Target, a DUF3572 family protein from Ahrensiaceae (possibly one domain of it): MTPLSHTAAEALALAGLARLAADDELLLRFCELTGILSNEMREAATQPNFLPGVLDFYLAHEPDLLDWARGDDFPPEHVMAARYALAPEDMAGMQ

Starting binder, a nanobody numbered sequentially along its chain: QVQLQESGGGLVQAGGSLRLSCAASGNPSLGLSVGWYRQAPGKEREFVAAIIWDLATFYADSVKGRFTISRDNAKNTVYLQMNSLKPEDTAVYYCASIDPRYWGQGTQVTVSS

Structure prediction before any mutation:
Amino acid sequence: MTPLSHTAAEALALAGLARLAADDELLLRFCELTGILSNEMREAATQPNFLPGVLDFYLAHEPDLLDWARGDDFPPEHVMAARYALAPEDMAGMQ
Amino acid sequence: QVQLQESGGGLVQAGGSLRLSCAASGNPSLGLSVGWYRQAPGKEREFVAAIIWDLATFYADSVKGRFTISRDNAKNTVYLQMNSLKPEDTAVYYCASIDPRYWGQGTQVTVSS
Repeated sequence: MTPLSHTAAEALALAGLARLAADDELLLRFCELTGILSNEMREAATQPNFLPGVLDFYLAHEPDLLDWARGDDFPPEHVMAARYALAPEDMAGMQ
Repeated sequence: QVQLQESGGGLVQAGGSLRLSCAASGNPSLGLSVGWYRQAPGKEREFVAAIIWDLATFYADSVKGRFTISRDNAKNTVYLQMNSLKPEDTAVYYCASIDPRYWGQGTQVTVSS
């Protein structure tokens, strides 16, 4: 799997978030799974783990991930690569 | 025709302020999620700020507290208010739609000491 730069990983995570913002059903699922209310989203987005959390949402829901990758014409494996690039401390928690 | 057009750049002394505008035409939905990027000569383009519809805003660490991104839904225009400008902020500033990605042509910001 080809590594993504931090900049490319941020761009992919922002695209995933923009897709959530445009799709009421997808946003509702995101909010239900994360426990973030829609009126709390701006504050939640200030946290460094928020964009990795957007990627984690897609990684946990293969149909949504595949729909996104197909719609934006990129390999779905890029989402895992972006996840590694954005939050290496979470991956390093394996000691 | 789909177009993103930046305006509001110029020359300003350090400590000053500028407001950049990014207007979307042709397809108003492209103005719903917009990012600002900048590129100084000889350097890589870097992220500055993004607004995702009414849901969230994001800032690079280098501009937090000094720059504010906002959107006027009636005008389908995204603004970048830049305060406390430093010579290091000198760059061409680009706006871009986030998904799908389309780029504006850029506007020059020059901050003199």

The site is a largely helical, hydrophobic surface of the target that includes L14, L17, A18, A21, M41, A45, F50 and L51. The binder meets it with I52, L55 and F58 in CDR2 and I98 and D99 in CDR3. All structures and binding effects here are computed, not observed. Each round is compared with the reference, the best design so far.

## Round 1

Q: The binder's W53 in CDR2 has no steady contact, while I98 rests on target L14. In the model, does W53->S + I98->V tighten or loosen the complex?

A: It tightens the modelled complex, and this design becomes the reference. S53 grazes target A21, V98 lightly touches L14, A15 and A18, and the binder's I52 now reaches L14. Less bulk may let the binder sit closer, though neither substitution can take the credit alone.

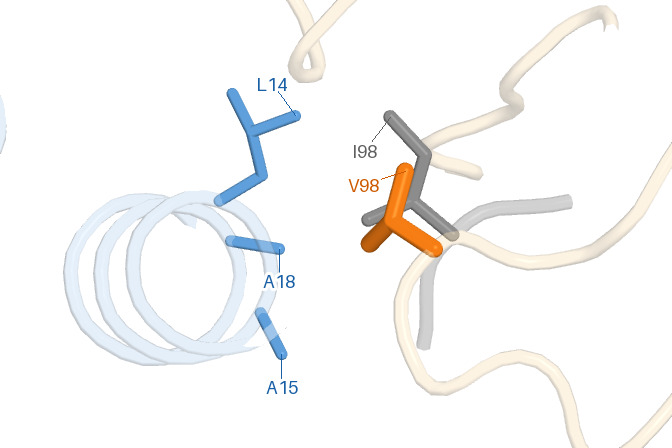
I98->V beside target L14, A15 and A18, with the old side chain gray, the new one orange and the target's residues blue. These views use one predicted model apiece and draw its polar contacts as dashes; some don't hold up in repeat predictions, and the text doesn't count them.

## Round 2

Q: The binder's S33 in CDR1 just brushes target A18. What is your verdict on S33->Y: a help, a hindrance, or neither?

A: A major hindrance, by prediction. The model finds no reliable way to place the binder, probably because an aromatic ring needs more room than serine leaves against the helix.

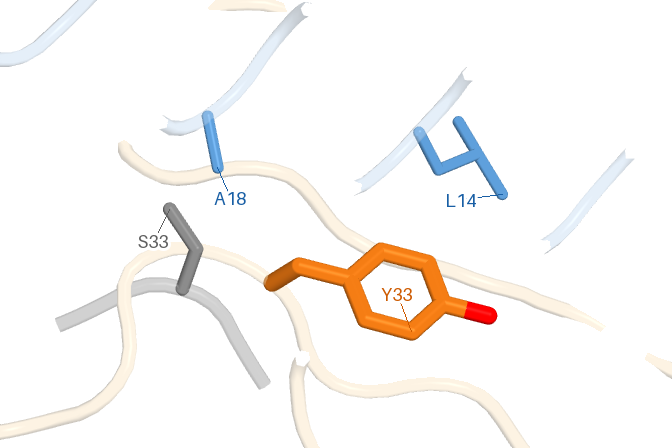
S33->Y near target L14 and A18.

## Round 3

Q: The binder's S53 grazes target A21, and F58 lies against L14, L17, A45, F50 and L51. Does S53->Y + F58->W weaken the interaction?

A: Yes, the predicted interaction is far weaker, with no dependable pose. Both side chains grow, and either could crowd the interface.

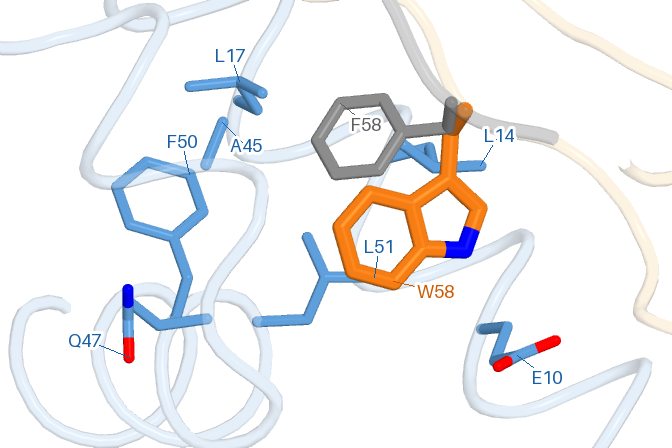
F58->W among target L14, L17, A45, F50 and L51.

## Round 4

Q: The binder's S33 borders target A18, and I52 covers L14, L17 and A18. What would you expect from S33->M + I52->K?

A: Expect much weaker binding, as the model cannot settle on a complex. Lysine would bring a charge into a nonpolar patch, and methionine may crowd position 33 as tyrosine seems to. Their effects cannot be separated.

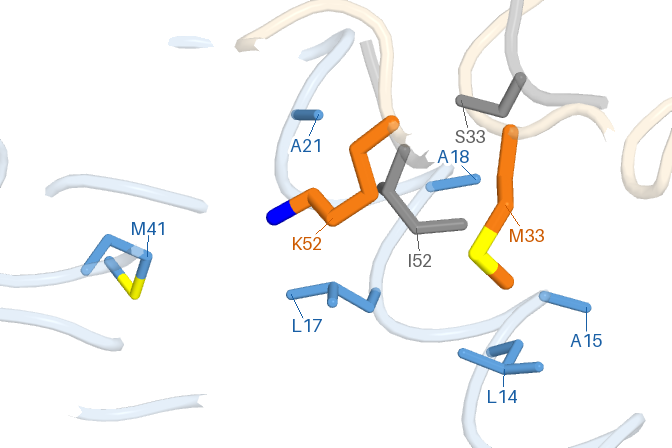
S33->M + I52->K laid onto the reference pose, near target L14, L17 and A18.

## Round 5

Q: The binder's F58 occupies the hydrophobic patch around target L14 and L51, while D99 lies near the like-charged target D72. Does F58->Y + D99->F tighten or loosen the modelled complex?

A: It loosens it greatly, leaving the pose uncertain. Any relief of charge repulsion may be outweighed by burying tyrosine's hydroxyl, or by the added bulk at 99.

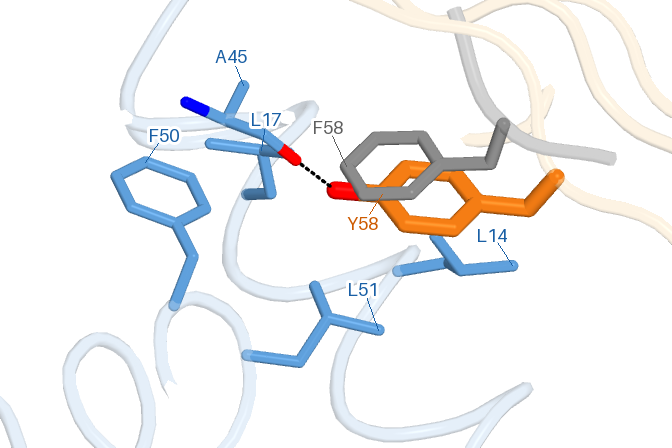
F58->Y among target L14, L17, A45, F50 and L51.

## Round 6

Q: Again the binder's F58 starts against target L14, L17, A45, F50 and L51. Is F58->L a help, a hindrance, or neither?

A: A predicted help, and the new reference. L58 keeps target L14, A45 and L51, and the binder's framework joins in: Y37 packs against target T7, the backbone of R45 hydrogen-bonds to T7, and F47 meets E10. A smaller hydrophobic side chain seems to let the framework approach, so touching more residues from one position need not be better.

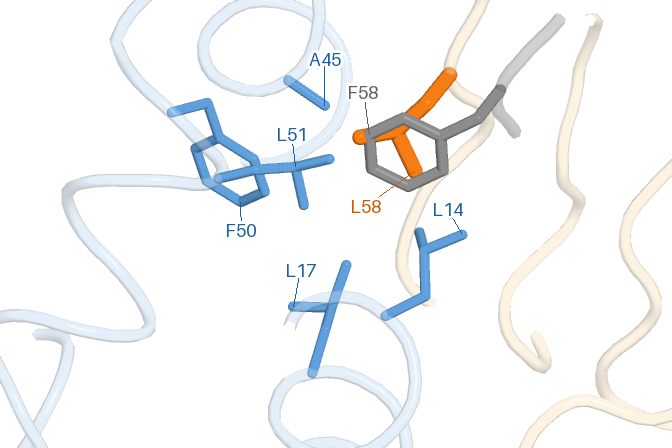
F58->L beside target L14, L17, A45, F50 and L51.

## Round 7

Q: The binder's A56 in CDR2 skims target L17, R42 and A45, and L58 sits on L14, A45 and L51. Does A56->G + L58->F weaken the interaction?

A: Yes, sharply, in the model. G56 holds no steady contact, and F58 touches target L14, L17 and A45. CDR3 gains contacts with target A18 and R19, but the framework loses T7 and E10. Restoring the ring probably undoes the previous gain, and glycine may also slacken the loop.

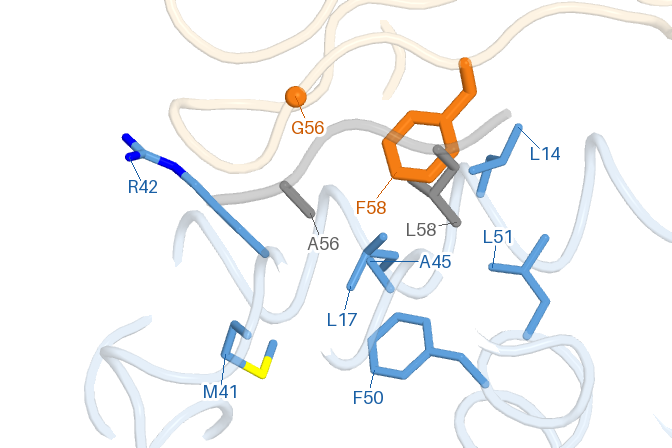
A56->G + L58->F near target L14, L17, R42 and A45.

## Round 8

Q: The binder's P100 in CDR3 has no lasting contact with the target. What would you expect from P100->L?

A: Expect roughly unchanged binding, so the reference stays. L100 reaches target A11, while the binder's D99 leaves both A15 and the repulsive D72. These small gains and losses may cancel.

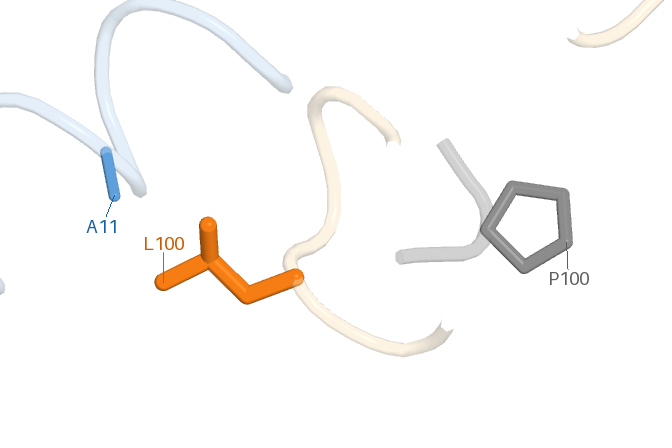
P100->L by target A11, with the earlier binder laid onto the new pose.

## Round 9

Q: The binder's D54 in CDR2 hydrogen-bonds through its backbone to target R42. Does D54->E tighten or loosen the complex?

A: Neither; the modelled complex is about as stable, and the substitution is not kept. E54 makes the same bond, which plausibly cares little about side-chain length. A new hydrogen bond from the binder's R101 to the backbone of target A11 brings no clear benefit.

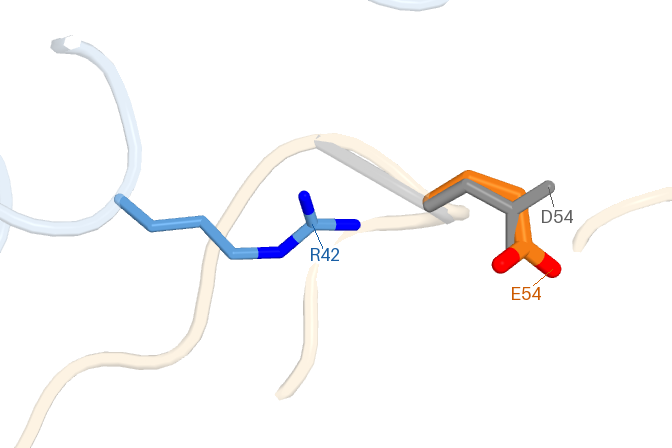
D54->E next to target R42.

## Round 10

Q: The binder's A56 lightly touches target L17, R42 and A45. How would you judge A56->D: help, hindrance, or neither?

A: A severe hindrance in the prediction, with no trustworthy pose. Target R42 might look like a salt-bridge partner, but the space is probably too tight and nonpolar for a carboxylate.

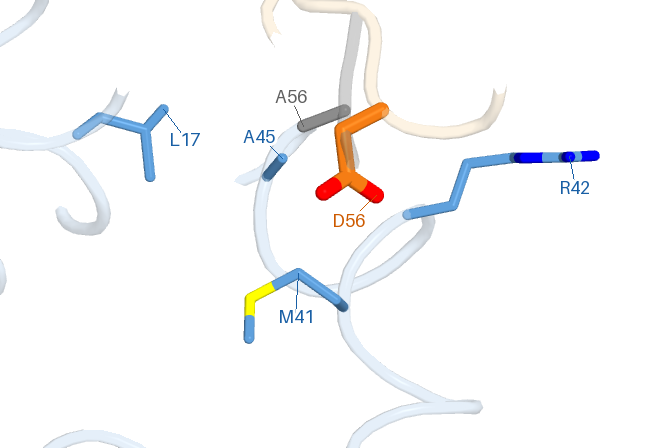
A56->D near target L17, M41, R42 and A45.

## Round 11

Q: In CDR2, the binder's A50 presses on target L14 and S53 grazes A21. Does A50->G + S53->G weaken the interaction?

A: Yes, the computed interaction is much weaker. Neither glycine holds a contact, the binder shifts, and its Y37 and F47 lose their packing on target T7 and E10. Even tiny side chains may act as supports, or two glycines may make CDR2 too flexible.

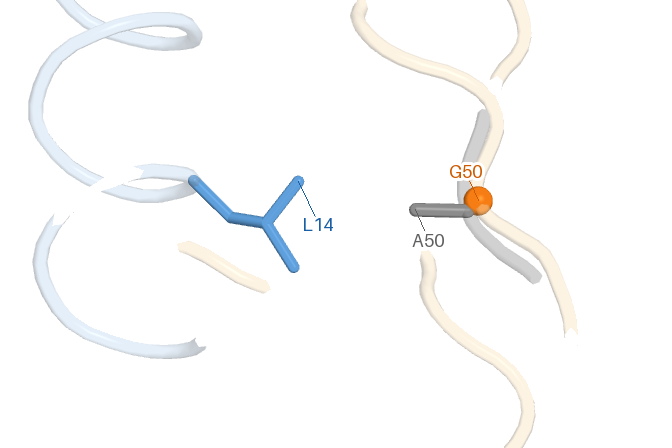
A50->G beside target L14.

## Round 12

Q: The binder's S53 has only its light touch on target A21. What would you expect from S53->T?

A: Expect weaker binding. T53 touches A21 just as lightly, so the contacts do not explain the loss. A branched side chain may suit this turn less well.

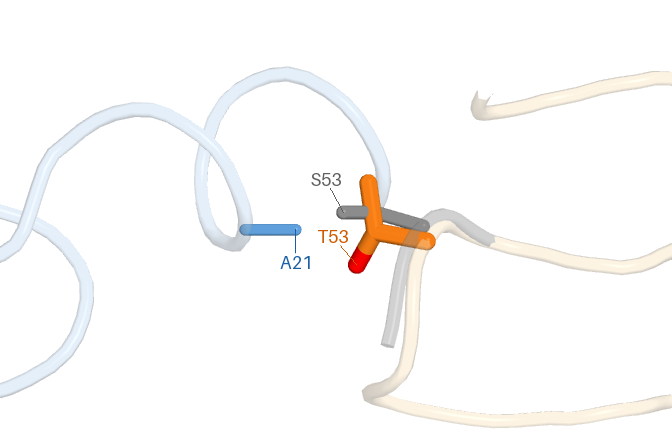
S53->T beside target A21.

## Round 13

Q: The binder's L55 nestles among target L17, A21, L27 and M41, and R101 in CDR3 brushes A11. Does L55->E + R101->E tighten or loosen the complex?

A: It loosens the modelled complex drastically, and no convincing pose emerges. Burying glutamate in a greasy pocket is a likely cause, though the charge reversal at 101 could contribute.

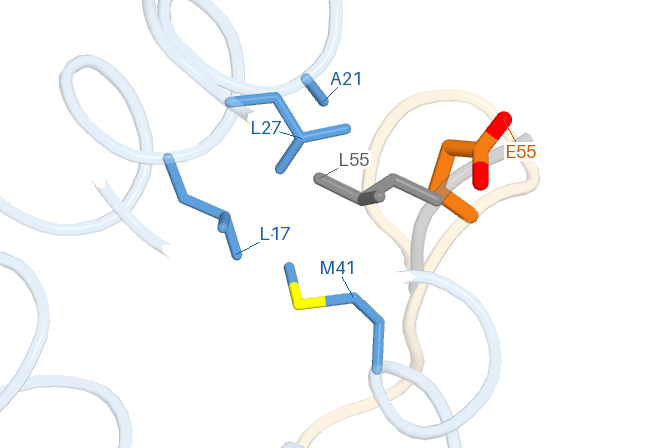
L55->E among target L17, A21, L27 and M41.

## Round 14

Q: The binder's L55 fills that same pocket, while D99 rests on target A15 near D72. Is L55->I + D99->G a help, a hindrance, or neither?

A: A large predicted hindrance. I55 keeps target A21 and M41 but loses L17 and L27, and G99 only skims A15 and D72. Isoleucine branches nearer the backbone and may not reach as deep, although the glycine may share the blame.

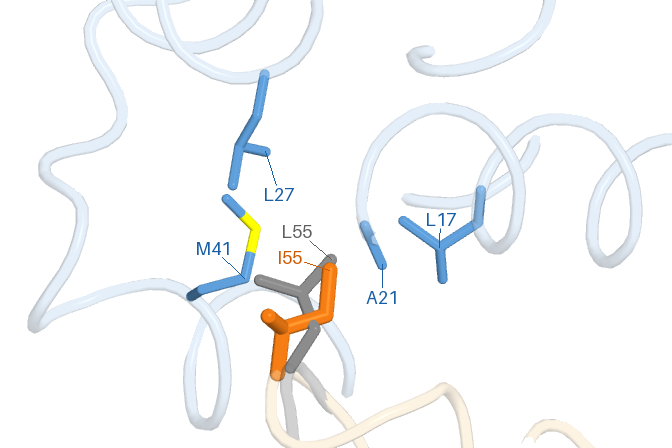
L55->I among target L17, A21, L27 and M41.

## Round 15

Q: The binder's V34 in CDR1 makes no steady contact, and V98 now lies on target L14 and A15. Does V34->M + V98->I weaken the interaction?

A: No, the predicted interaction is essentially unaffected, and the reference stands. M34 stays clear of the target, and I98 meets L14 and A18. The binder's F47 loses target E10, and I52 loses L14. Position 98 appears to accept either branched hydrophobic residue.

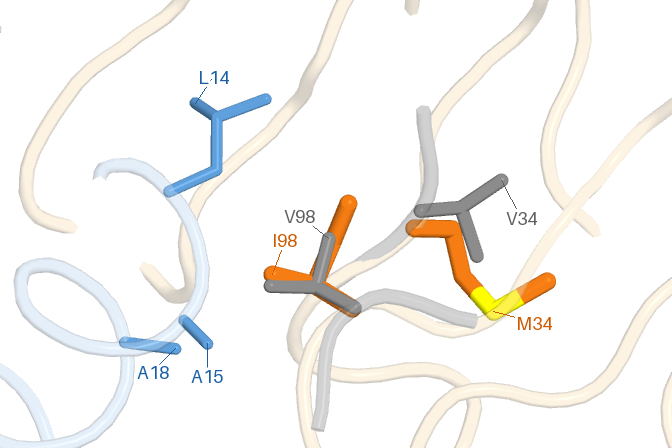
V34->M + V98->I, with target L14, A15 and A18.

## Round 16

Q: The binder's S53 borders target A21, and D99 touches A15 close to the acidic D72. What would you expect from S53->D + D99->N?

A: Expect weaker binding. N99 keeps target A15 and hydrogen-bonds to D72, which looks favorable, but D53 presses a charge against nonpolar A21. That cost may dominate, though neither substitution is tested alone.

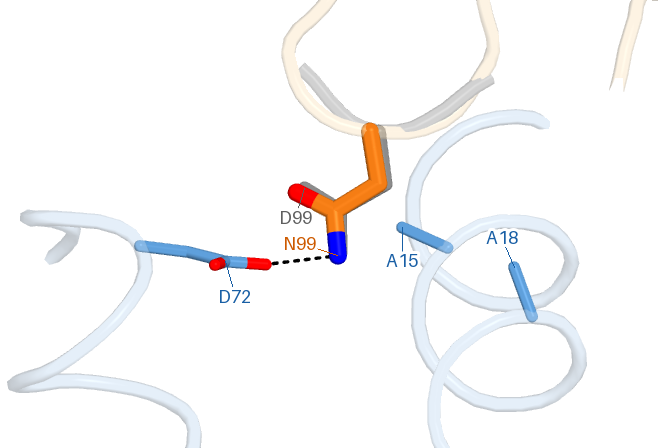
D99->N near target A15, A18 and D72.

## Round 17

Q: Neither the binder's G31 in CDR1 nor its P100 holds a steady contact. Does G31->I + P100->L tighten or loosen the complex?

A: It tightens the modelled complex, and both substitutions enter the reference. L100 reaches target A11, the binder's V98 leaves L14, and D99 leaves A15 and D72. Since P100->L alone is neutral, I31 seems to make the difference, at least alongside L100. It has no steady target contact, so any benefit is presumably indirect, perhaps through loop shape.

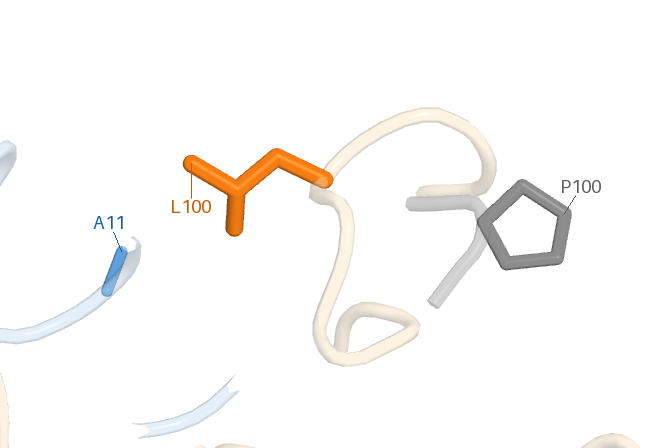
P100->L by target A11, with the earlier binder laid onto the new pose.

## Round 18

Q: The binder's L55 still contacts target L17, A21, L27 and M41. What is your verdict on L55->R?

A: A serious hindrance, according to the model. R55 retains target A21 and M41 but gives up L17 and L27. As with isoleucine, the pocket seems incompletely filled, and a charge suits it poorly.

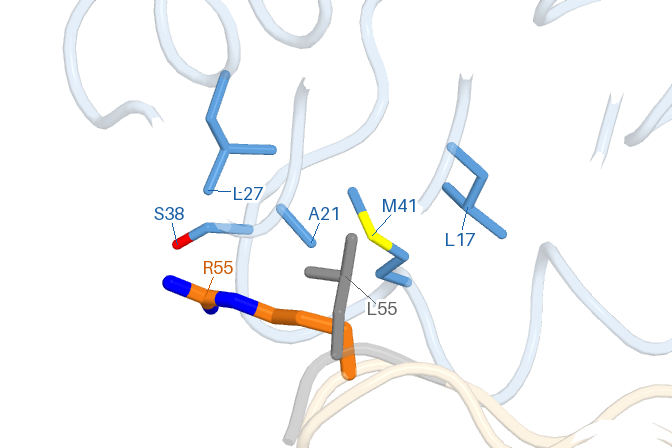
L55->R among target L17, A21, L27 and M41.

## Round 19

Q: The binder's L55 sits in its pocket, with A56 skimming target L17, R42 and A45. Does L55->F + A56->E weaken the interaction?

A: Yes, the predicted interaction is far weaker, and the binder has no reliable placement. Glutamate may repeat aspartate's problem at 56, so this says little about phenylalanine alone.

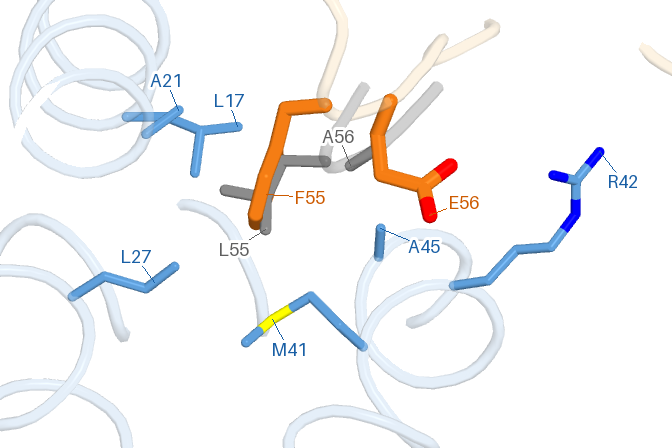
L55->F + A56->E near target L17, L27, M41 and R42.

## What the target wants

The best design comes from round 17 and carries G31->I + W53->S + F58->L + I98->V + P100->L. It has a confidently modelled interface and is predicted to bind far better than the start.

Its sequence: QVQLQESGGGLVQAGGSLRLSCAASGNPSLILSVGWYRQAPGKEREFVAAIISDLATLYADSVKGRFTISRDNAKNTVYLQMNSLKPEDTAVYYCASVDLRYWGQGTQVTVSS

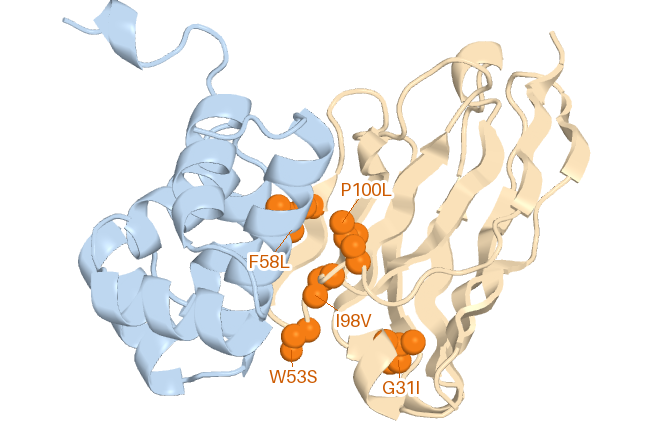
The final complex, with the target pale blue, the binder pale orange and side chains that differ from the start as orange spheres.

The predictions favor a closely fitted, aliphatic CDR2. The binder's A50 and I52 cover target L14, with I52 extending to L17 and A18. Leucine suits position 55, in the pocket of target L17, A21, L27 and M41. It also beats phenylalanine at 58, against target L14, A45, F50 and L51. Around this core, the model prefers serine at binder positions 33 and 53 and alanine at 56.

The binder's framework widens the grip, with Y37 and the R45 backbone on target T7, F47 on E10 and L14, and K64 bonded to the backbone of T46. The binder's D54 backbone bonds to target R42, L100 rests on A11, and R101 bonds to the backbone of D72. Isoleucine at 31 is favored together with L100, for reasons the contacts do not reveal.

The predictions argue against charge at 55 or 56 and bulk at 33. Less certainly, because these come in pairs, they disfavor charge at 52 or 53, larger rings at 58, and glycines in CDR2.